# Computed substitutions in a minibinder against a bacterial sulfur carrier subunit

## The site and the starting design

The target was the sulfur carrier subunit of molybdopterin synthase from Actinomycetes, a small protein that carries sulfur on its C-terminal Gly-Gly tail. The site combined several demands. Target Phe8, Leu54, Leu77 and Phe80 formed a greasy, partly aromatic surface. Target Arg6 and Asp75 placed opposite charges beside it. Target Ala9 and Ala12, the Pro78-Pro79 pair and the glycine-rich tail offered little side chain to grip, but did expose backbone polar groups. A binder therefore had to cover hydrophobic surface without leaving charges or backbone groups poorly matched.

The structures and the binding outcomes reported here all came from computer models; nothing was measured in a laboratory.

Target sequence: MSVTLRYFAAAAEAAGRPEERLDLPADTTLASLREQLAGRDLEMARIVPICSFLVNSVSTPADSLTPLTDGDAVDVLPPFAGG

The binder was a 94-residue minibinder that met the site mainly with strands.

Starting binder sequence: SNLVIMARKELTLKELKAKAKAAKEKAESPVDFGLLLLYEAIEDMKAAGVELKPSKQYEPAKKGTFKGKPVNVGFAFRIEGDTLILAMKITIPQ

Predicted starting complex, target first:
């Protein structure tokens, strides 16, 4: 399945891009996607555990085991200055 | 504990100005009020001499009162052409 990741603020800096498209196994969840992202490099390993996630603009627990769907958009939101 | 509302928006700067004007008259939702606060934050940045650069990430924050409740809004945005790409986190202390 194809999923779009959108990174904001410090998450975009860590990822090295504001967004990217990934082809993922059909059984991929937000939890397993987070593990893949955190495993990329040191900067992602530092930022991903403190990020909030939106799946199709809906706040989704970082440990969600519900499979992602083809065409899903995942927003990666680090802590913002306002809290 | 806090009530937290997170939203992602894509809109032109012209659309943001129009939504901020409407929200100043009557904001129907916390997200609409957040767009008003973002517009004010951008105007504050311009008044302070900040030039908004294409594709650069900005993280302003604003506080306000929505329907008698204090709110804190954190923003993360960038500008691509005439489009603002935005995430906001609205926190309402309980």
């Amino acid at each position: 399945m194809s999923v779009t990741l959108r990174y904001f603020a410090a998450a975009a800096e860590a990822a090295g891009r504001p967004e990217e498209r990934l082809d993922l196994p059909a059984d991929t969840t937000l939890a397993s996607l987070r593990e893949q992202l955190a495993g990329r490099d040191l900067e992602m390993a530092r930022i991903v555990p403190i990020c909030s996630f939106l799946v199709n603009s809906v706040s989704t627990p970082a440990d969600s085991l519900t499979p992602l769907t083809d065409g899903d958009a995942v927003d990666v939101l680090p802590p913002f200055a306002g809290g | 504990s806090n009530l937290v509302i997170m939203a992602r928006k894509e809109l032109t700067l012209k659309e943001l100005k129009a939504k901020a004007k409407a929200a100043k008259e009557k904001a129907e939702s916390p997200v609409d009020f957040g767009l008003l606060l973002l517009y004010e934050a951008i105007e504050d940045m311009k008044a302070a001499g900040v030039e908004l650069k294409p594709s650069k990430q900005y993280e302003p924050a604003k506080k306000g009162t929505f329907k008698g409740k204090p709110v804190n809004v954190g923003f993360a945005f960038r500008i691509e052409g005439d489009t603002l790409i935005l995430a906001m986190k609205i926190t309402i202390p309980q």

In the starting model, binder Met6 lay against target Ser52 and Leu77, and binder Arg8 paired with target Asp75 despite the nearby like charge of target Arg6. Binder Ala76, Ile85 and Ala87 covered target Phe8, with Ala76 and Ala87 also reaching Phe80. Binder Gln57 and Glu59 met target Ala9, binder Arg78 met target Pro18, and binder Lys89 hydrogen-bonded to the backbone of target Gly83. Each substitution below was made in the incumbent, the best design up to that point.

## Ala87Phe

The predicted binding call for Ala87Phe against the target was a loss. In the incumbent, Ala87, on the fourth binder strand, made small hydrophobic contacts with target Phe8 and Phe80. The model gave no reliable placement for the mutant's interface, so new contacts could not be read. Phenylalanine is much larger than alanine, and its bulk may not have fitted there. The starting design remained the incumbent.

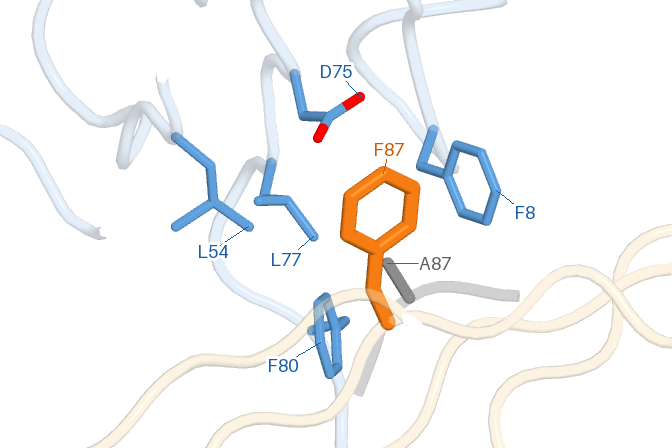
Close-up of Ala87Phe, with the old side chain in gray, the new one in orange and target residues Phe8, Leu54, Asp75, Leu77 and Phe80 in blue. Only one of the repeated predictions is pictured each time, with dashes for its possible hydrogen bonds; the description keeps to bonds found in a majority of the models.

## Ala76His

Here is the call for Ala76His: binding was predicted to be up, by a large margin. Ala76, on the third binder strand, had touched only target Phe8 and Phe80. His76 kept both, added target Ala9 and Pro78, and its side chain hydrogen-bonded to the backbone of target Pro78 and Pro79. Elsewhere, binder Met6 lost target Leu77 and binder Arg78 lost target Pro18. A likely reason for the gain is that histidine is both aromatic and polar, suiting a place where phenylalanines adjoin exposed backbone. His76 was carried forward.

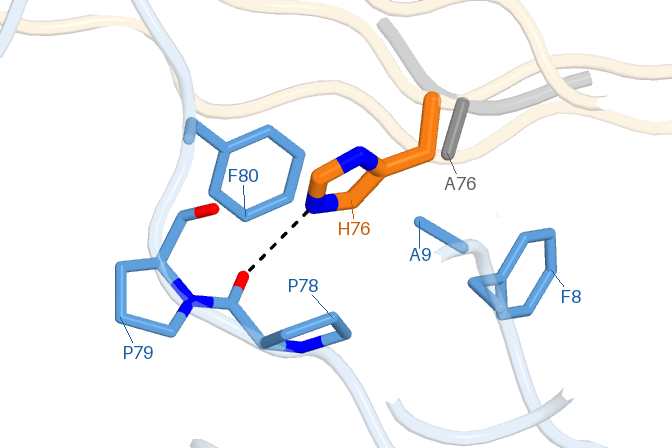
Close-up of Ala76His, with target residues Phe8, Ala9, Pro78, Pro79 and Phe80.

## His76Lys

Predicted affinity after His76Lys stood far below that of the incumbent. The histidine had combined contacts to target Phe8, Ala9, Pro78 and Phe80 with hydrogen bonds to the proline backbone. With lysine, the model returned no trustworthy interface, so the fate of each contact was unclear. Lysine is polar but has no aromatic ring, and its charge probably sat poorly among hydrophobic residues. His76 was retained.

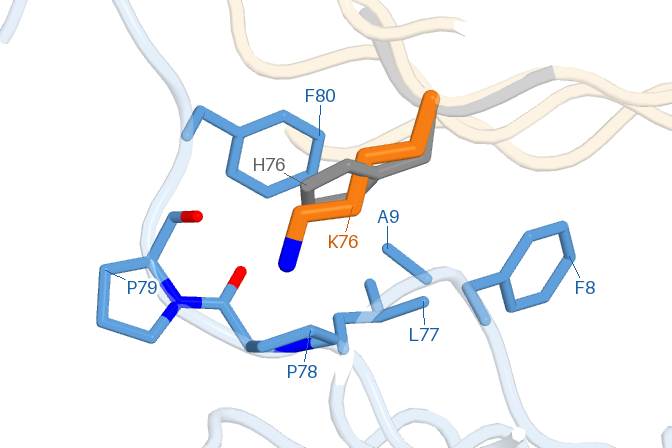
Close-up of His76Lys, with the mutant laid onto the earlier design's pose and target residues Phe8, Ala9, Leu77, Pro78, Pro79 and Phe80 drawn.

## Ala18Glu

In the event of Ala18Glu, affinity for the target would probably stay put. Position 18 lay on the first binder helix, and neither the alanine nor the glutamate made a lasting contact with the target. The added negative charge was apparently too remote to matter. The substitution was not carried forward.

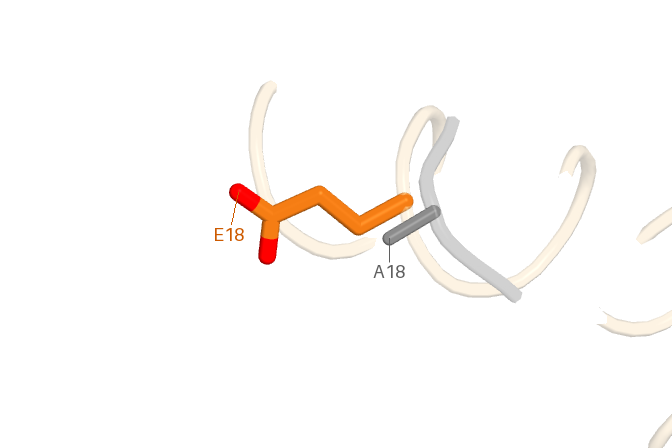
Close-up of Ala18Glu, where no target residue is close enough to be drawn.

## Gly74Lys

The predicted binding call for Gly74Lys against the target was a loss, and a large one. Gly74, on the third binder strand, had only grazed target Phe80 and Ala81. Lys74 made fuller contact with Phe80, but binder Ala61 lost its contact with target Ala81. The extra contact evidently did not pay for the change. One possible reason is that a long, charged side chain was a poor replacement for glycine in such a close-fitting place. Gly74 was kept.

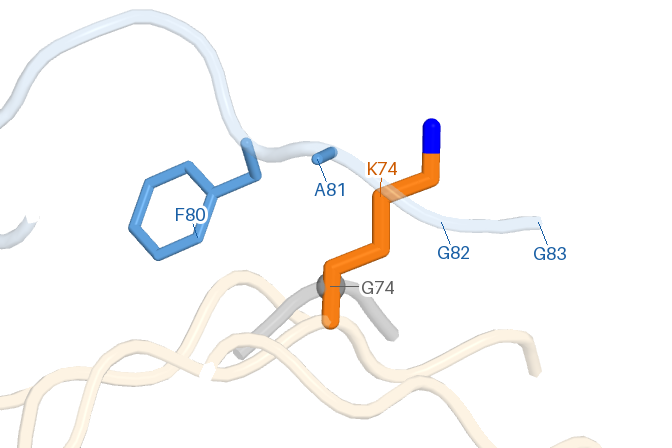
Close-up of Gly74Lys, with target residues Phe80, Ala81, Gly82 and Gly83.

## Met6Leu

Here is the call for Met6Leu: binding was predicted to be up. Met6, on the first binder strand, had rested on target Ser52 and Leu54 in the incumbent. Leu6 kept Leu54, gave up Ser52 and reached Phe80, exchanging a polar neighbor for an aromatic one. That more hydrophobic set of partners probably suited leucine's greasy side chain. Leu6 joined His76 in the new incumbent.

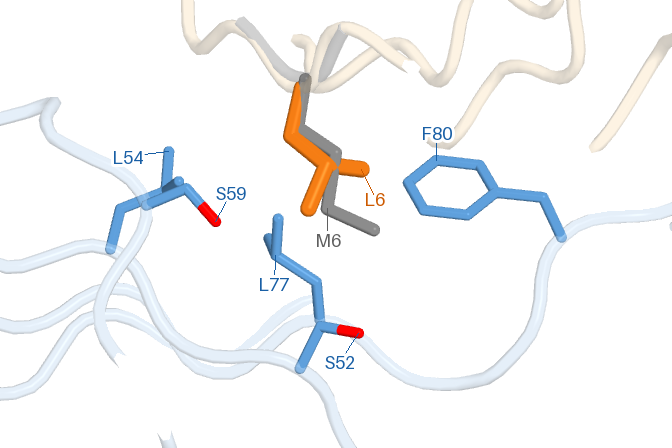
Close-up of Met6Leu, with target residues Ser52, Leu54, Ser59, Leu77 and Phe80.

## Ala18Glu in the Leu6 design

Predicted affinity after Ala18Glu, tried again now that Leu6 was in place, stood about level with that of the incumbent. Once more, neither side chain at helix position 18 made a steady contact with the target. The repeat agreed with the earlier result: a charge placed here seemed to lie outside the target's reach. Ala18 stayed.

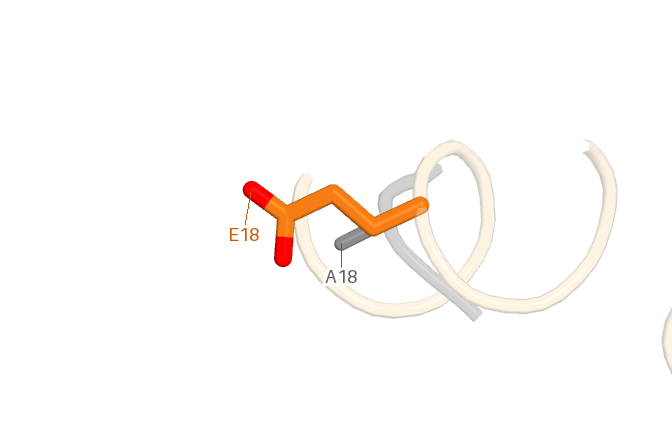
Close-up of Ala18Glu in the Leu6 design, where no target residue is close enough to be drawn.

## Ala87Met

In the event of Ala87Met, affinity for the target would probably decrease. Ala87 now touched target Phe8, Leu77 and Phe80. Met87 kept all three and added Leu54 and Asp75, while binder Gln57 gained target Ala12 and binder Arg78 gained target Pro18. Against this, binder Arg8 lost its contact with target Phe8 and its salt bridge with target Asp75. The loss of that charge pairing may have outweighed the added hydrophobic contact. Ala87 was retained.

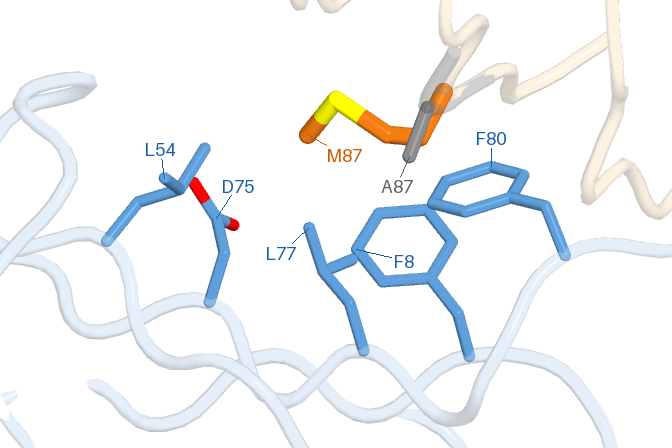
Close-up of Ala87Met, with target residues Phe8, Leu54, Asp75, Leu77 and Phe80.

## His76Asn

The predicted binding call for His76Asn against the target was a loss. Asn76 still touched target Phe8, Ala9 and Phe80, but it lost Pro78 and both hydrogen bonds to the proline backbone. Binder Leu6 gained target Leu77, which did not make up the difference. Asparagine is polar but smaller than histidine and not aromatic, so polarity alone was probably not enough here. His76 remained.

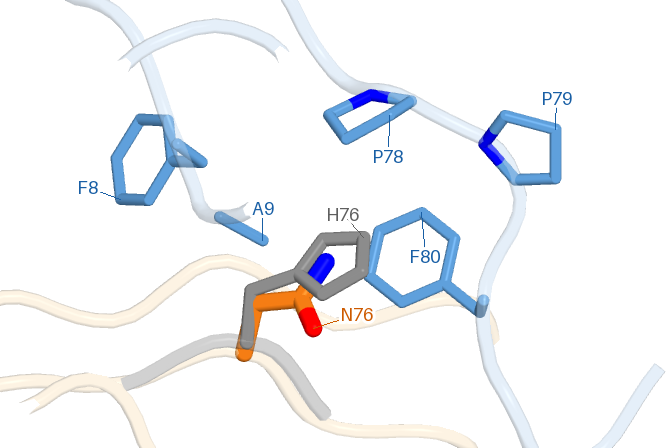
Close-up of His76Asn, with target residues Phe8, Ala9, Pro78, Pro79 and Phe80.

## Phe75Ala

Here is the call for Phe75Ala: binding was predicted to be down. Phe75, on the third binder strand, had made only slight contact with target Phe80, and Ala75 did the same. The interface contacts therefore do not explain the loss. The large ring may have mattered more within the binder than against the target, though the model does not establish this. Phe75 was kept.

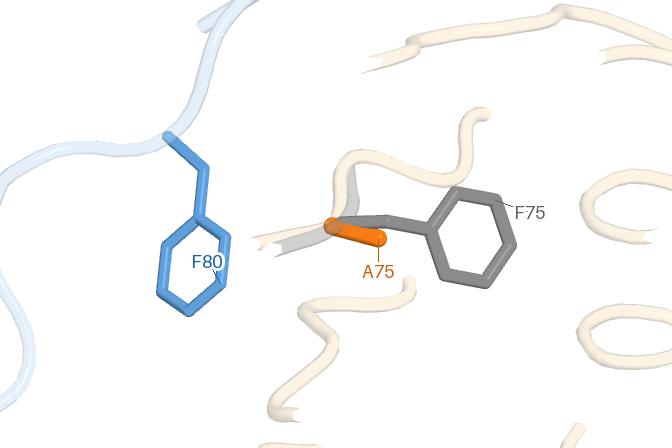
Close-up of Phe75Ala, with target residue Phe80.

## Ala7Val

Predicted affinity after Ala7Val stood about level with that of the incumbent. Ala7, on the first binder strand, had brushed target Leu54, and Val7 made no steady contact at all. Binder Arg8 also lost its packing against target Asp75, and binder Ala87 lost target Leu77. These losses carried little predicted cost, and the contacts do not show why. Ala7 stayed in the design.

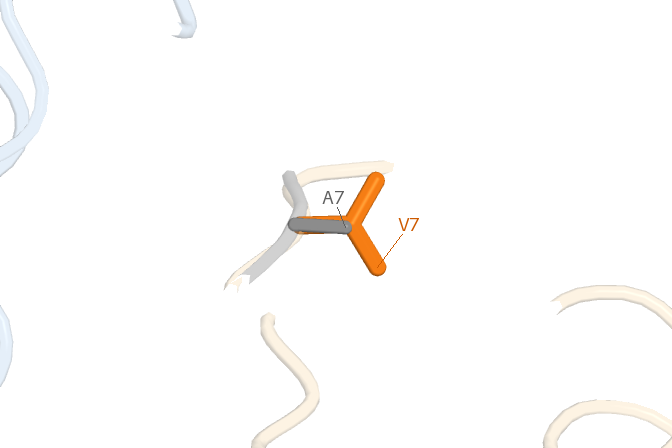
Close-up of Ala7Val, where no target residue is close enough to be drawn.

## Leu6Ala

In the event of Leu6Ala, affinity for the target would probably decrease sharply. Leu6 had covered target Leu54 and Phe80. Ala6 retained only a faint touch on Leu54 and lost Phe80 altogether. Alanine is hydrophobic too, but probably too small to fill the space that leucine occupied. Leu6 was retained.

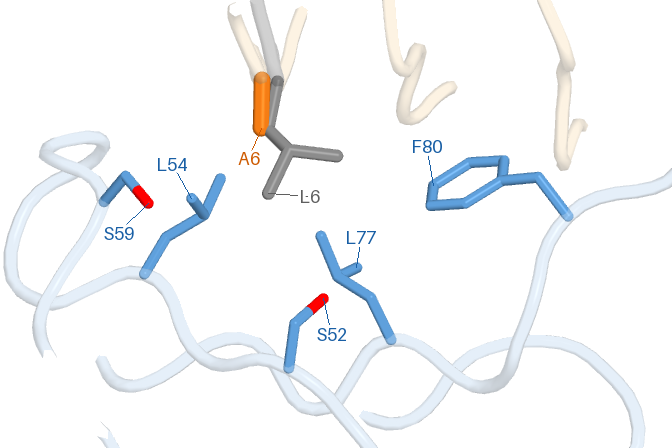
Close-up of Leu6Ala, with target residues Ser52, Leu54, Ser59, Leu77 and Phe80.

## His76Ser

The predicted binding call for His76Ser against the target was a loss, again a large one. The incumbent's histidine touched target Phe8, Ala9, Pro78 and Phe80 and hydrogen-bonded to the backbone of Pro78 and Pro79. The serine mutant had no dependable modelled interface, so its contacts could not be compared. Serine is polar but small, and it probably could not replace the histidine's aromatic surface. His76 was kept.

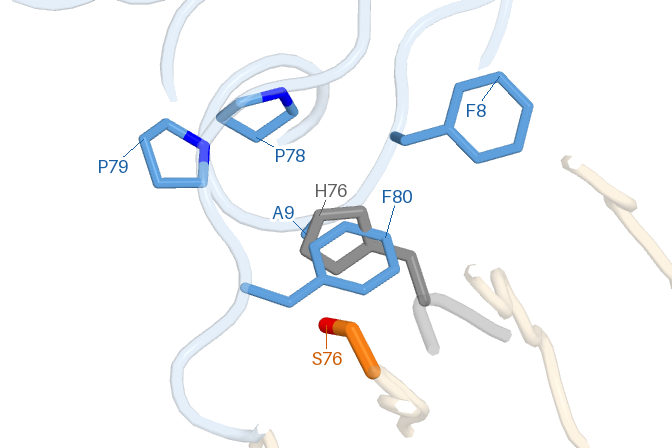
Close-up of His76Ser, with target residues Phe8, Ala9, Pro78, Pro79 and Phe80.

## Leu86Lys

Here is the call for Leu86Lys: binding was predicted to be down, by a large margin. Position 86, on the fourth binder strand, made only marginal contact with target Phe8 before and after. Binder Gln57 gained Phe8, and binder Arg78 gained target Pro18 and a hydrogen bond to the backbone of target Tyr7. Binder Arg8 and Ala87 each lost Phe8. This mixed exchange does not clearly account for so large a drop, although putting a charge in place of a greasy side chain may have been costly in itself. Leu86 stayed.

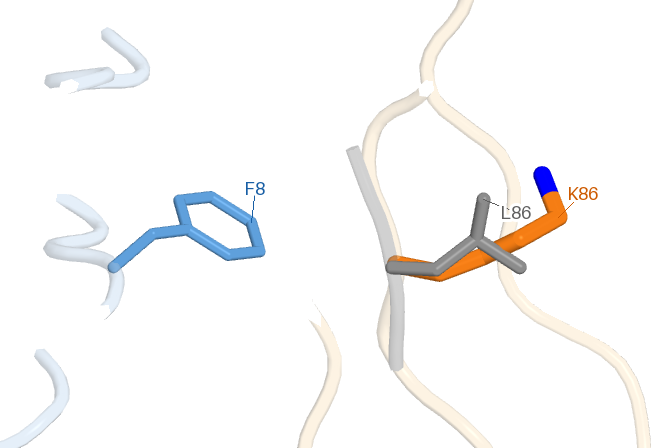
Close-up of Leu86Lys, with target residue Phe8.

## Gln57Trp

Predicted affinity after Gln57Trp stood above that of the incumbent. Gln57, in a binder loop, had touched target Ala9 and hydrogen-bonded to its backbone. Trp57 gave up that hydrogen bond but covered target Phe8, Ala9 and Ala12, while binder Leu6 gained target Leu77. The broad aromatic side chain probably suited this hydrophobic patch better than the polar glutamine did. Trp57 was carried forward alongside Leu6 and His76.

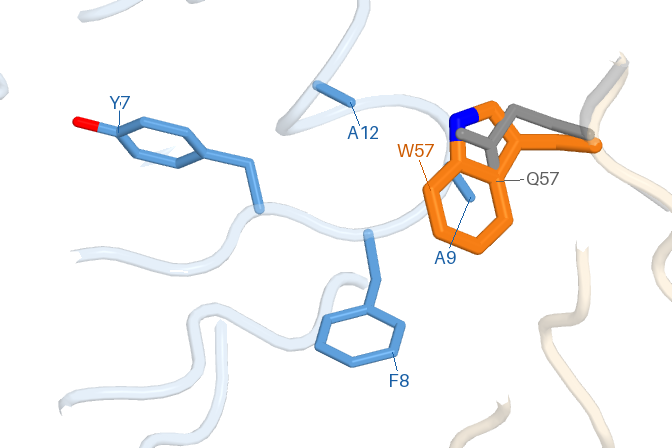
Close-up of Gln57Trp, with target residues Tyr7, Phe8, Ala9 and Ala12.

## Leu6Ile

In the event of Leu6Ile, affinity for the target would probably decrease. Leu6 now met target Leu54, Leu77 and Phe80, whereas Ile6 kept only Leu54. Binder Arg8 also lost its packing against target Asp75. Isoleucine is as greasy as leucine and similar in size, so the difference probably lay in its shape, which is branched closer to the backbone. Leu6 was retained.

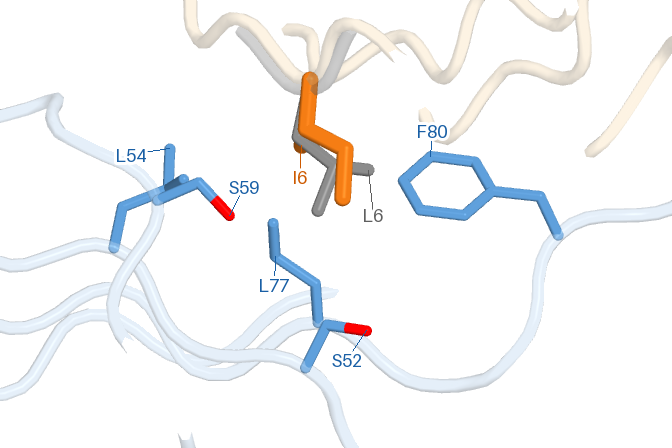
Close-up of Leu6Ile, with target residues Ser52, Leu54, Ser59, Leu77 and Phe80.

## Ala61Leu

The predicted binding call for Ala61Leu against the target was essentially no change. Ala61, on the second binder strand, touched target Ala81; Leu61 kept that contact and added Gly82. The larger side chain probably gained little because alanine and glycine offer so little surface to cover. Ala61 was kept.

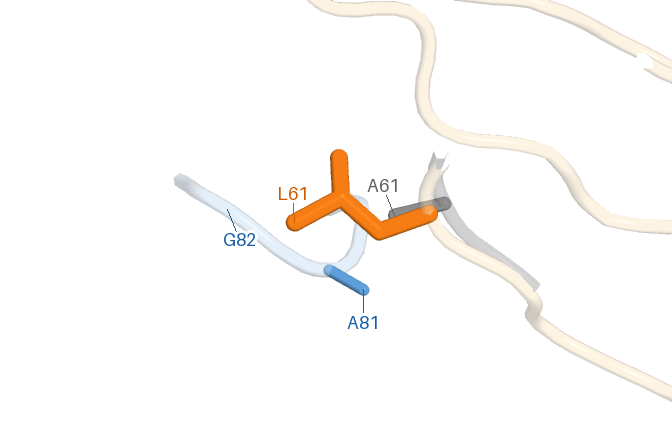
Close-up of Ala61Leu, with target residues Ala81 and Gly82.

## Thr83Ile

Here is the call for Thr83Ile: binding was predicted to be about flat. Position 83, on the fourth binder strand, made no steady contact with the target as either threonine or isoleucine. Greater hydrophobicity probably had nothing on the target to act upon. Thr83 stayed.

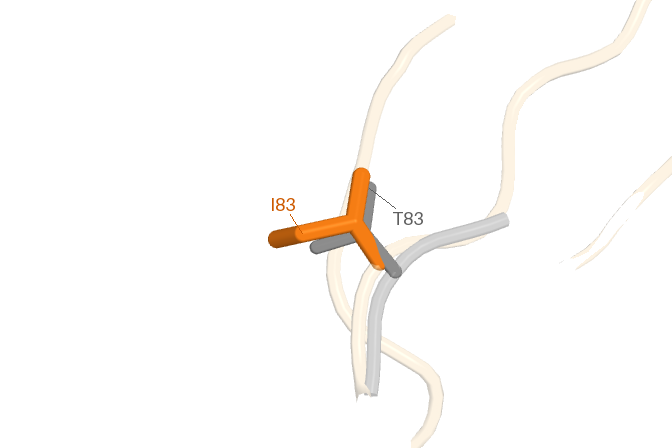
Close-up of Thr83Ile, where no target residue is close enough to be drawn.

## The final design

The overall best design was the one carrying Ala76His, Met6Leu and Gln57Trp. It was predicted to bind far better than the starting design, and its modelled interface was a confident one.

Final binder sequence: SNLVILARKELTLKELKAKAKAAKEKAESPVDFGLLLLYEAIEDMKAAGVELKPSKWYEPAKKGTFKGKPVNVGFHFRIEGDTLILAMKITIPQ

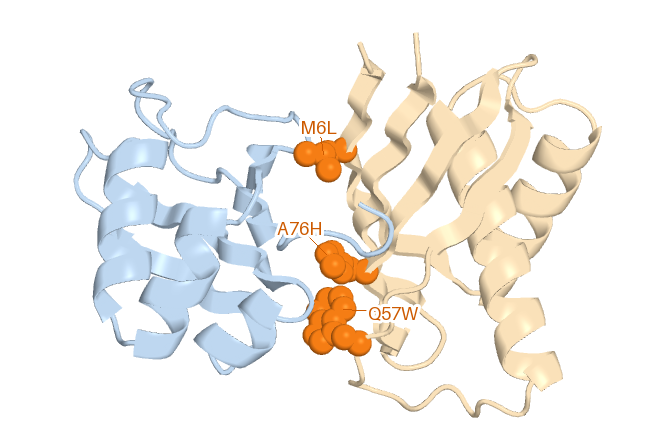
The whole final complex, with the target in pale blue, the binder in pale orange and the side chains that differ from the start as orange spheres.

## What this target wants from a binder

The predictions favored three binder positions above all. Position 76 called for a side chain both aromatic and polar, able to cover target Phe8 and Phe80 and hydrogen-bond to the Pro78-Pro79 backbone. Histidine did this; alanine, asparagine, serine and lysine all ranked lower. Position 6 favored leucine, which met target Leu54, Leu77 and Phe80. Methionine and isoleucine were weaker in the models, and alanine was much weaker. In the loop at position 57, broad aromatic tryptophan was preferred to glutamine over target Phe8, Ala9 and Ala12.

Other positions favored restraint. Alanine at 87 outranked both phenylalanine and methionine, so more bulk there is best avoided. Lysine at 74 or 86 carried a large predicted penalty, and Phe75 appeared worth keeping, though contacts did not fully explain these results. Changes at 18 and 83, away from the target, made little difference, as did the single changes tried at 7 and 61.

Binder Arg8, paired with target Asp75, and Lys89, bonded to the Gly83 backbone, also formed part of the final interface. Neither was varied, so their importance remains an inference. Overall, the models favored well-shaped hydrophobic cover over the phenylalanines and leucines, with polar groups placed where the target's backbone or Asp75 could meet them.